Design review: a nanobody against soluble cytochrome O from Rhodobacterales

The target is soluble cytochrome O from Rhodobacterales, a mostly helical protein; the sequence used may be only one domain of it. The binder is a nanobody of 117 residues. Every structure and every verdict below was computed, not measured: each call on binding is a prediction that rests on how a modelled interface was scored.

Target sequence: MTDAELKQLTESYSKLKDEAVRDPAFFYDALFRHAPELRQLFREDLEGQGMKFMTTLGVILAKLDDESAVDPHFQELGKRHASLGVHTSHFAPMEEALVDSLRNALGEEFTPELEALWRRAFEEISARMIQRGGIQNS

Starting nanobody: QVQLVESGGGLVQSGDSLRLSCTASGRLSDLDYVGWYRQAPGKRRELVADILLDDLISYADSVKGRFTISRDNTKDTVYLQMNSLKPEDTAVYYCNAINVDLNKQYWGKGTQVTVSS

A model of the two together, with the target as the first chain:
């Protein structure tokens, strides 16, 4: 991932986060449209969980180009998701919900090229979480 | 505009304990990520321990069970308790923090920890 691509991610993330503050439930509403079975995993404090998701994403993006990255925090994030009952099959709906959120936040600025970049970034993060955190298949 | 100042380093013997402190010039509660990194001579800087969102704590495998990271927002300070120190822990230890809202990452100047056999 190039420095320019990281800058694009960071700039669009800022708009996503601003929109998440305005409408904290949007991401989870989109997630539950894509995977209704996940609703039982996120019954409490959806506003707080939404802000934790967005802030966690922001920290991960800030560290993506850090060559000193040993990924113990991906291990802990993955373990936390596994303890909630998240399986590998749930990451595709999460990706779609994230893309929906970006499209809502950015409108016309969310080009097909920026979408492809975000999908690539999320898939890399997800793969690391699955590998490091012991997230189970199903 | 946050400054991070590390303290508590020094020369100790193998098996000793040290506690490092990192004091932020602003409110620590505004920082979404805090972490300790270390760099030994001739090596790349590596993560030691971090805290994400006040509750997700991670440790490098080499320090698990020996080191404990914590934060005290009332004192604007992050701590690293280092027990059972080994010569391999010898490094400059750096405090790191991120304010996600401002897209700002901060680093301290580091504090030297030297562990003799």
């Amino acid at each position: 991932m190039t420095d320019a691509e990281l800058k694009q991610l960071t700039e669009s993330y800022s708009k996503l986060k601003d929109e998440a503050v305005r409408d904290p439930a949007f991401f989870y509403d989109a997630l539950f449209r894509h995977a209704p079975e996940l609703r039982q995993l996120f019954r409490e404090d959806l506003e707080g969980q939404g802000m934790k998701f967005m802030t966690t994403l922001g920290v991960i993006l800030a560290k993506l180009d850090d060559e000193s990255a040993v990924d113990p925090h991906f291990q802990e994030l993955g373990k936390r998701h596994a303890s909630l009952g998240v399986h590998t099959s749930h990451f595709a709906p999460m990706e779609e919900a994230l893309v929906d959120s970006l499209r809502n936040a950015l409108g016309e600025e969310f080009t097909p090229e920026l979408e492809a970049l975000w999908r690539r970034a999320f898939e890399e993060i997800s793969a690391r979480m699955i590998q490091r955190g012991g997230i189970q298949n199903s | 505009q946050v400054q991070l100042v590390e303290s508590g380093g020094g020369l100790v013997q193998s098996g000793d304990s040290l506690r490092l402190s990192c004091t932020a010039s602003g409110r620590l509660s505004d920082l979404d990520y805090v972490g300790w990194y270390r760099q030994a001579p001739g090596k790349r800087r590596e993560l030691v321990a971090d805290i994400l969102l006040d509750d997700l704590i991670s440790y490098a495998d080499s320090v698990k069970g020996r080191f404990t990271i914590s934060r005290d927002n009332t004192k604007d300070t992050v701590y690293l308790q280092m027990n059972s120190l080994k010569p391999e822990d010898t490094a400059v230890y750096y405090c790191n923090a991120i304010n996600v809202d401002l897209n700002k990452q901060y680093w301290g100047k580091g504090t030297q920890v030297t562990v003799s056999s």

Residues are numbered sequentially along each chain, not by an antibody scheme. In the starting model, the binder sat mainly on helical target surface, with D66 in a loop. Binder D32 and Y33 (CDR1) lay against target T55, V59 and K63. In CDR2, L52 and L53 covered K52, T55, T56 and V59, D55 formed salt bridges with K52 and R80, L56 rested on E76, L77 and R80, and S58 met P72. In CDR3, V100 contacted Y13 and G58, D101 paired with K17, and N96 and Q105 hydrogen-bonded to K63. Framework R45 paired with D66, while framework K64 sat uncomfortably near K79, a like charge.

The first round combined three substitutions: D to S at position 50, L to E at position 52 and Q to R at position 105. D50 had only grazed target H73, L52 had lain against T56 and V59, and Q105 had hydrogen-bonded to K63. Together they were predicted to stabilize the complex with the target, so all three were carried forward. In the new model E52 hydrogen-bonded to T56 and H73, and R105 formed a salt bridge with D66. The opposite charges of R105 and D66 plausibly helped, but the three changes were not separated.

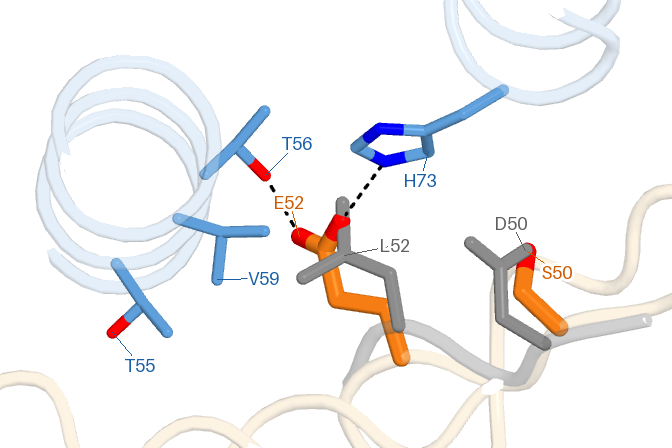
L52E and D50S near target T55, T56, V59 and H73, with the old side chains in gray, the new ones in orange and the target's residues in blue. Here and below, any dashes link polar atoms that lie close in one sampled model; the discussion ignores those that don't recur across predictions.

The next round paired Y to H at position 33 with E to T at position 52. Y33 had touched V59, K63 and H73 and hydrogen-bonded to K63; E52 had held T56 and H73. With both applied, binding was predicted to go down by a large margin, and the pair was dropped. The model was too uncertain to show new contacts. Histidine can carry a positive charge, which would sit poorly beside K63, though either change may be to blame.

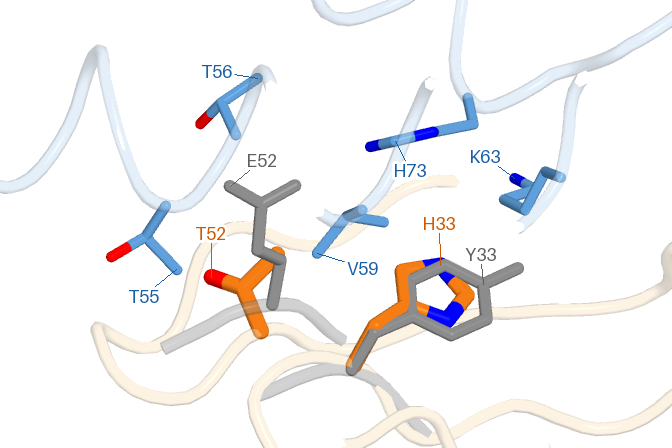
Y33H and E52T laid onto the earlier design's pose, near target T55, T56, V59, K63 and H73.

Another round tried S to F at position 50 and D to S at position 55. S50 had only brushed H73, while D55 had bridged K52 and R80. The call for the pair was predicted binding sharply down, and neither was kept. No reliable new contacts emerged. One possible reason is the bulk of phenylalanine where a small serine had been, but the round does not separate the two.

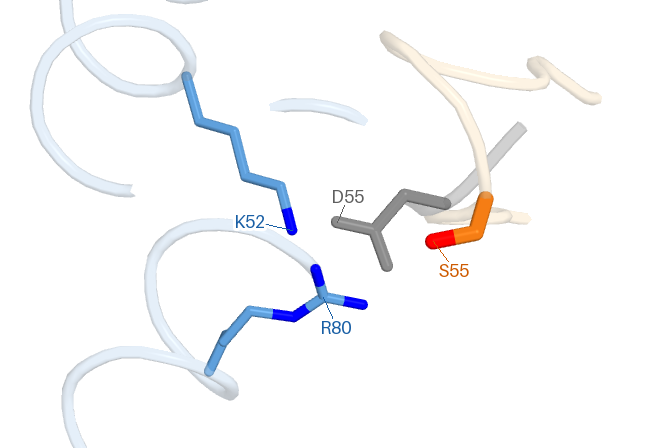
D55S laid onto the earlier design's pose, near target K52 and R80.

Then came I to K at position 57 and S to R at position 58. I57 had made slight contact with E76, and S58 had rested on P72. With both installed, the binder was predicted to prove far inferior, and the best design so far stood. The new contacts could not be read with confidence. Arginine is much larger than serine, so crowding near P72 is a fair guess.

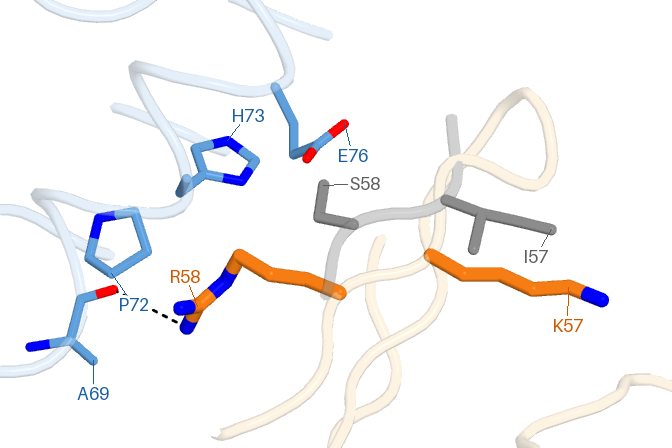
S58R and I57K near target A69, P72, H73 and E76.

The following round made three substitutions: L to P at position 53, D to R at position 101 and R to S at position 105. L53 had lain against T55, D101 had formed a salt bridge with K17, and R105 had done the same with D66. Predicted binding deteriorated greatly versus the best design so far, and all three were discarded. The pose was not dependable. R101 would put a positive charge near the positive K17, a likely cost, although the other two changes may have contributed.

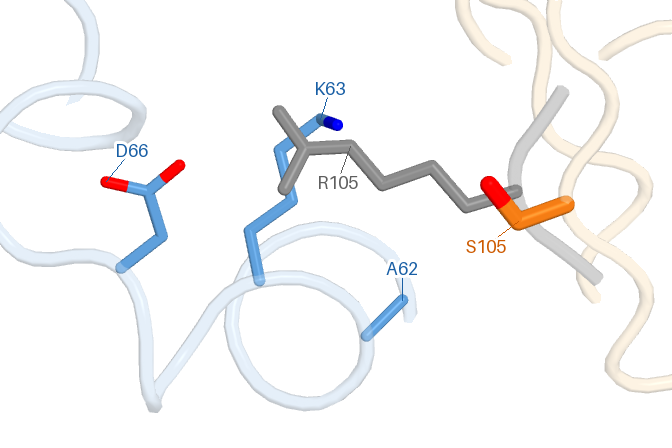
R105S near target A62, K63 and D66.

Position 101 came up again, D to Y, alongside Y to M at position 59. D101 still had its salt bridge with K17, and Y59 had only skimmed P72. Within the binding region, the pair was predicted to disfavor binding to the target, by a plain rather than a large margin, so it was not kept. Y101 reached V21 and hydrogen-bonded to K17 through its own backbone, while M59 still just grazed P72. Elsewhere, Y33 lost its hydrogen bond to K63 and L47 its contact with P72. The neutral tyrosine side chain gave up the charge pairing with K17, which may be part of the cost.

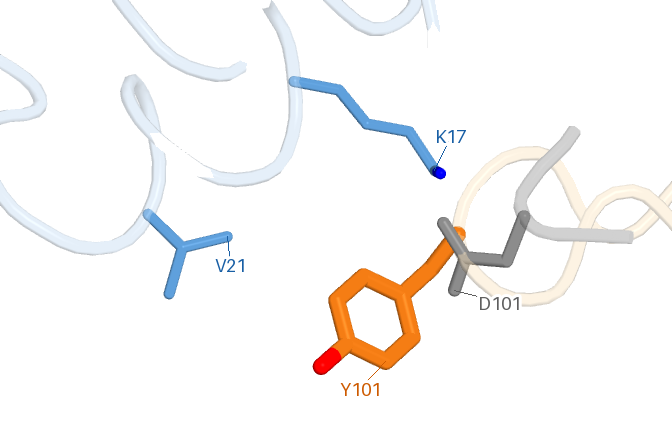
D101Y near target K17 and V21.

The next round joined L to M at position 56 with Y to F at position 59. L56 had covered E76, L77 and R80; Y59 had a marginal contact with P72. The pair was predicted to destabilize the complex with the target strongly, and it was set aside. M56 kept all of leucine's contacts and added H73, and F59 touched P72 as lightly as before. However, E52 lost T56 and L53 lost T55. The direct contacts of the changed residues do not explain so large a drop.

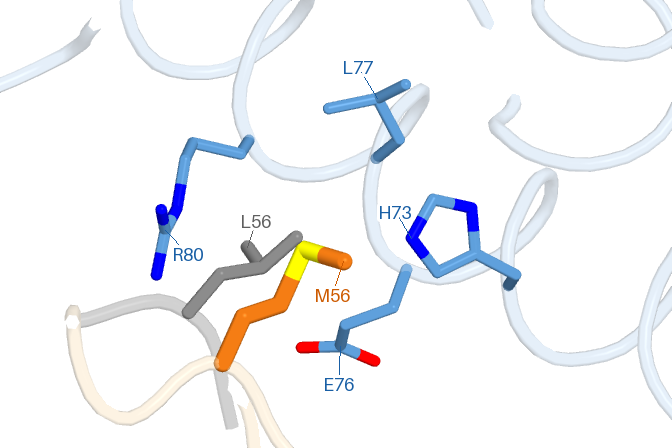
L56M near target H73, E76, L77 and R80.

A CDR2 round followed, with E to K at position 52 and L to F at position 53. E52 had hydrogen-bonded to T56 and H73, and L53 had sat on T55. If both were applied, binding was predicted to go down heavily, and they were rejected. The new contacts were unclear. K52 of the binder reverses the charge in an area where the target has its own lysines, a probable mismatch, but the effect of F53 was not isolated.

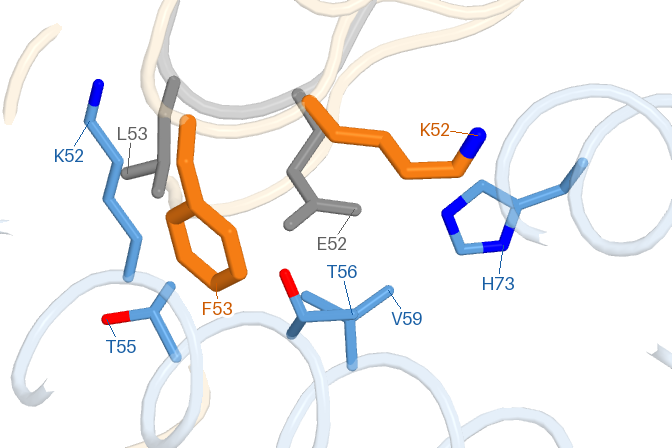
E52K and L53F laid onto the earlier design's pose, near target K52, T55, T56, V59 and H73.

L to I at position 56 and S to I at position 58 were then tested together. L56 had lain over E76, L77 and R80, and S58 against P72. The call was again predicted binding far down, and the design did not change. The model offered no trustworthy contacts for either isoleucine. I58 is bulkier and greasier than serine, which may not suit the spot by P72.

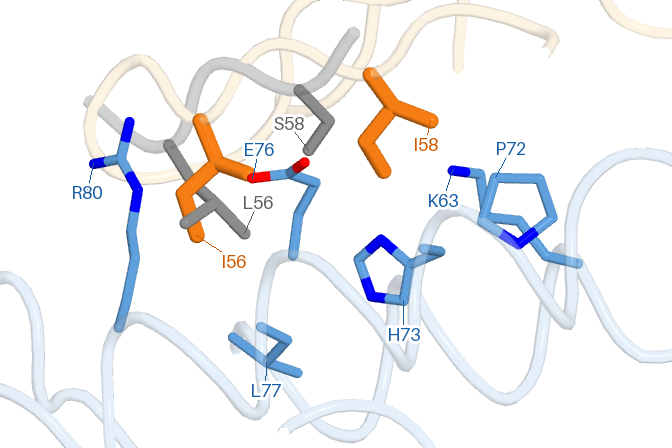
S58I and L56I near target K63, P72, H73, E76, L77 and R80.

Another round changed L to M at position 31 and D to N at position 101. L31 had no lasting contact with the target, and D101 held its salt bridge with K17. With both installed, the binder was predicted to prove superior, and both were carried forward. M31 still made no lasting contact. N101 hydrogen-bonded to K17, and framework Y37 gained a hydrogen bond to D66. Asparagine is small and polar enough to keep a link to K17, but the contacts do not show why it should beat a salt bridge.

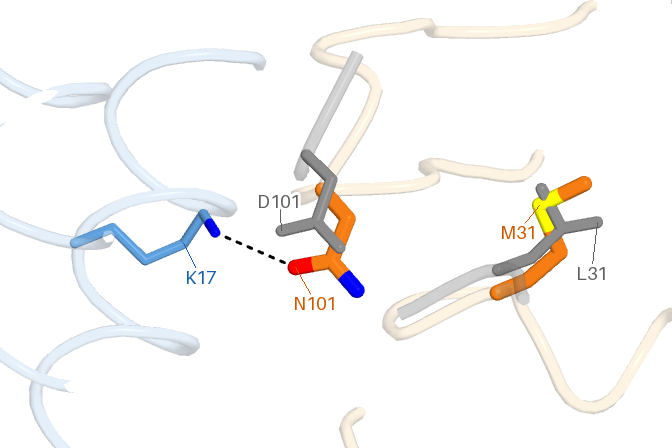
D101N and L31M, with target K17.

On that updated design, D to Y at position 32 was combined with S to F at position 50. D32 had lain against T55, and S50 had only brushed H73. Predicted binding deteriorated severely versus the best design so far, and both were dropped. No firm pose was available. Both replacements are large aromatics in place of smaller polar residues, so poor fit is a reasonable suspicion.

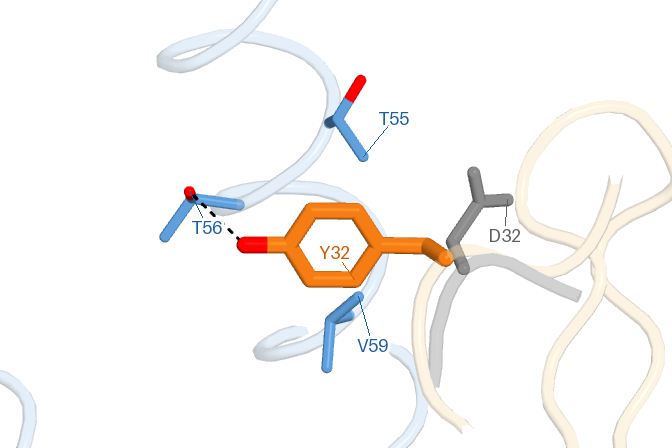
D32Y near target T55, T56 and V59.

CDR3 was next, with N to W at position 101 and R to F at position 105. N101 had hydrogen-bonded to K17; R105 had contacted K63 and paired with D66. The pair was predicted to disfavor binding to the target by a wide margin and was not adopted. The modelled contacts were not reliable. F105 cannot pair with D66 as arginine did, and W101 is far bulkier than asparagine; either could matter.

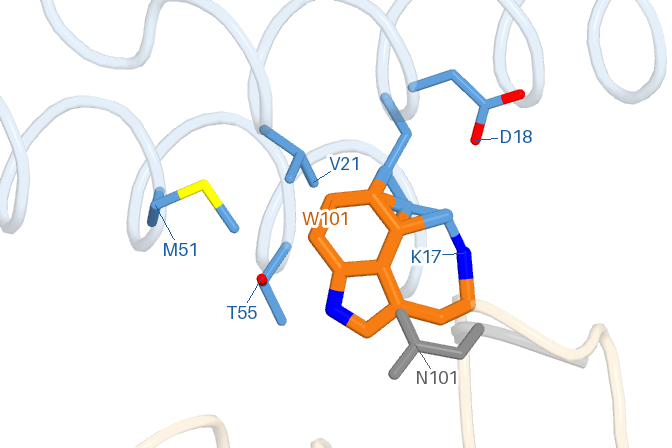
N101W near target K17, D18, V21, M51 and T55.

The next round set D to N at position 32 beside L to K at position 53. D32 had rested on T55, and L53 on K52 and T55. The two were predicted to destabilize the complex with the target, by a plain margin, and were left out. N32 made only faint contact with T55 and V59, K53 found no lasting partner, and Y37 lost its hydrogen bond to D66. A lysine at 53 brings a positive charge toward the target's K52, a likely penalty.

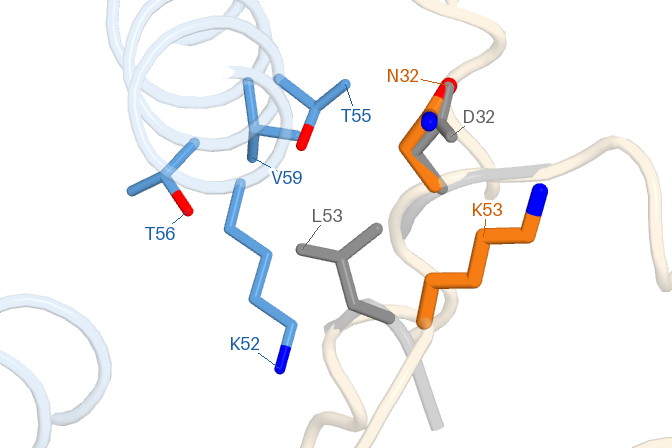
D32N and L53K near target K52, T55, T56 and V59.

Three substitutions followed: D to E at position 32, D to L at position 55 and Y to F at position 59. D32 had touched T55, D55 had bridged K52 and R80, and Y59 had met P72 only lightly. With all three applied, binding was predicted to go down by a large margin, and none was kept. New contacts could not be assigned. L55 puts a greasy side chain near two basic residues, which is probably unfavorable, but the round cannot single it out.

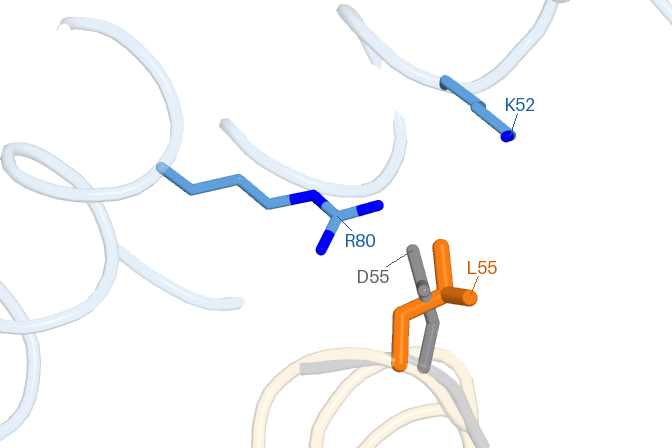
D55L near target K52 and R80.

Y to D at position 33 was then paired with D to N at position 55. Y33 had touched V59, K63 and H73 and hydrogen-bonded to K63; D55 had bridged K52 and R80. The call was predicted binding up, and both were carried forward. D33 formed a salt bridge with K63 and kept V59, while N55 only grazed R80. L47 gained contacts with S68 and A69, though E52 lost T56. The opposite charges of D33 and K63 are the likeliest help, but neither change was tested alone.

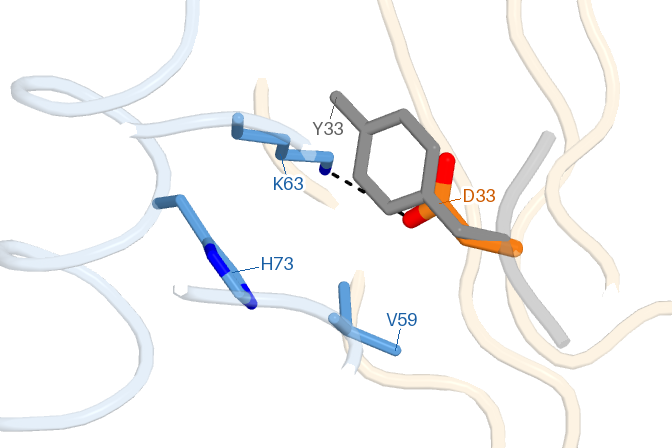
Y33D near target V59, K63 and H73.

That design finished as the overall best, with binding predicted to be far better than at the start. It carries D50S, L52E, Q105R, L31M, D101N, Y33D and D55N.

Best design: QVQLVESGGGLVQSGDSLRLSCTASGRLSDMDDVGWYRQAPGKRRELVASIELDNLISYADSVKGRFTISRDNTKDTVYLQMNSLKPEDTAVYYCNAINVNLNKRYWGKGTQVTVSS

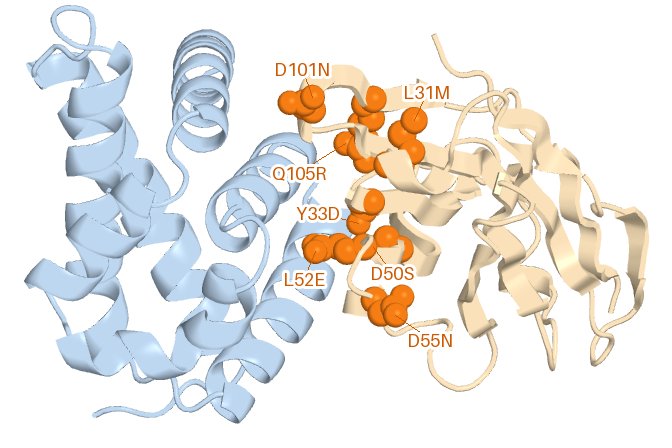
The whole final complex, with the target in pale blue, the binder in pale orange and the side chains that differ from the start as orange spheres.

In its model, D54 forms the salt bridges with K52 and R80 that D55 once made, which may be why N55 was tolerated.

What this target appears to want is a binder that answers its basic residues. The predictions favor an acid at 33 for K63, an acid at 54 or 55 for K52 and R80, and glutamate at 52 near H73. At 101 they favor a small polar residue for K17: asparagine did best, while arginine, tyrosine and tryptophan all appeared in losing rounds. Arginine is favored at 105, where its modelled partner shifted from D66 to the backbone of A62; serine and phenylalanine there both came with large losses.

The predictions also favor keeping D32 and L53 by T55, L56 over E76, L77 and R80, and small serines at 50 and 58. Every replacement tried at these positions, once serine was in place at 50, fell in a losing round. What to avoid is added positive charge at 52, 53 or 101, and bulk at 50 or 58. Because substitutions were always tested in groups, each of these lessons is a lead to be checked singly, not a settled rule.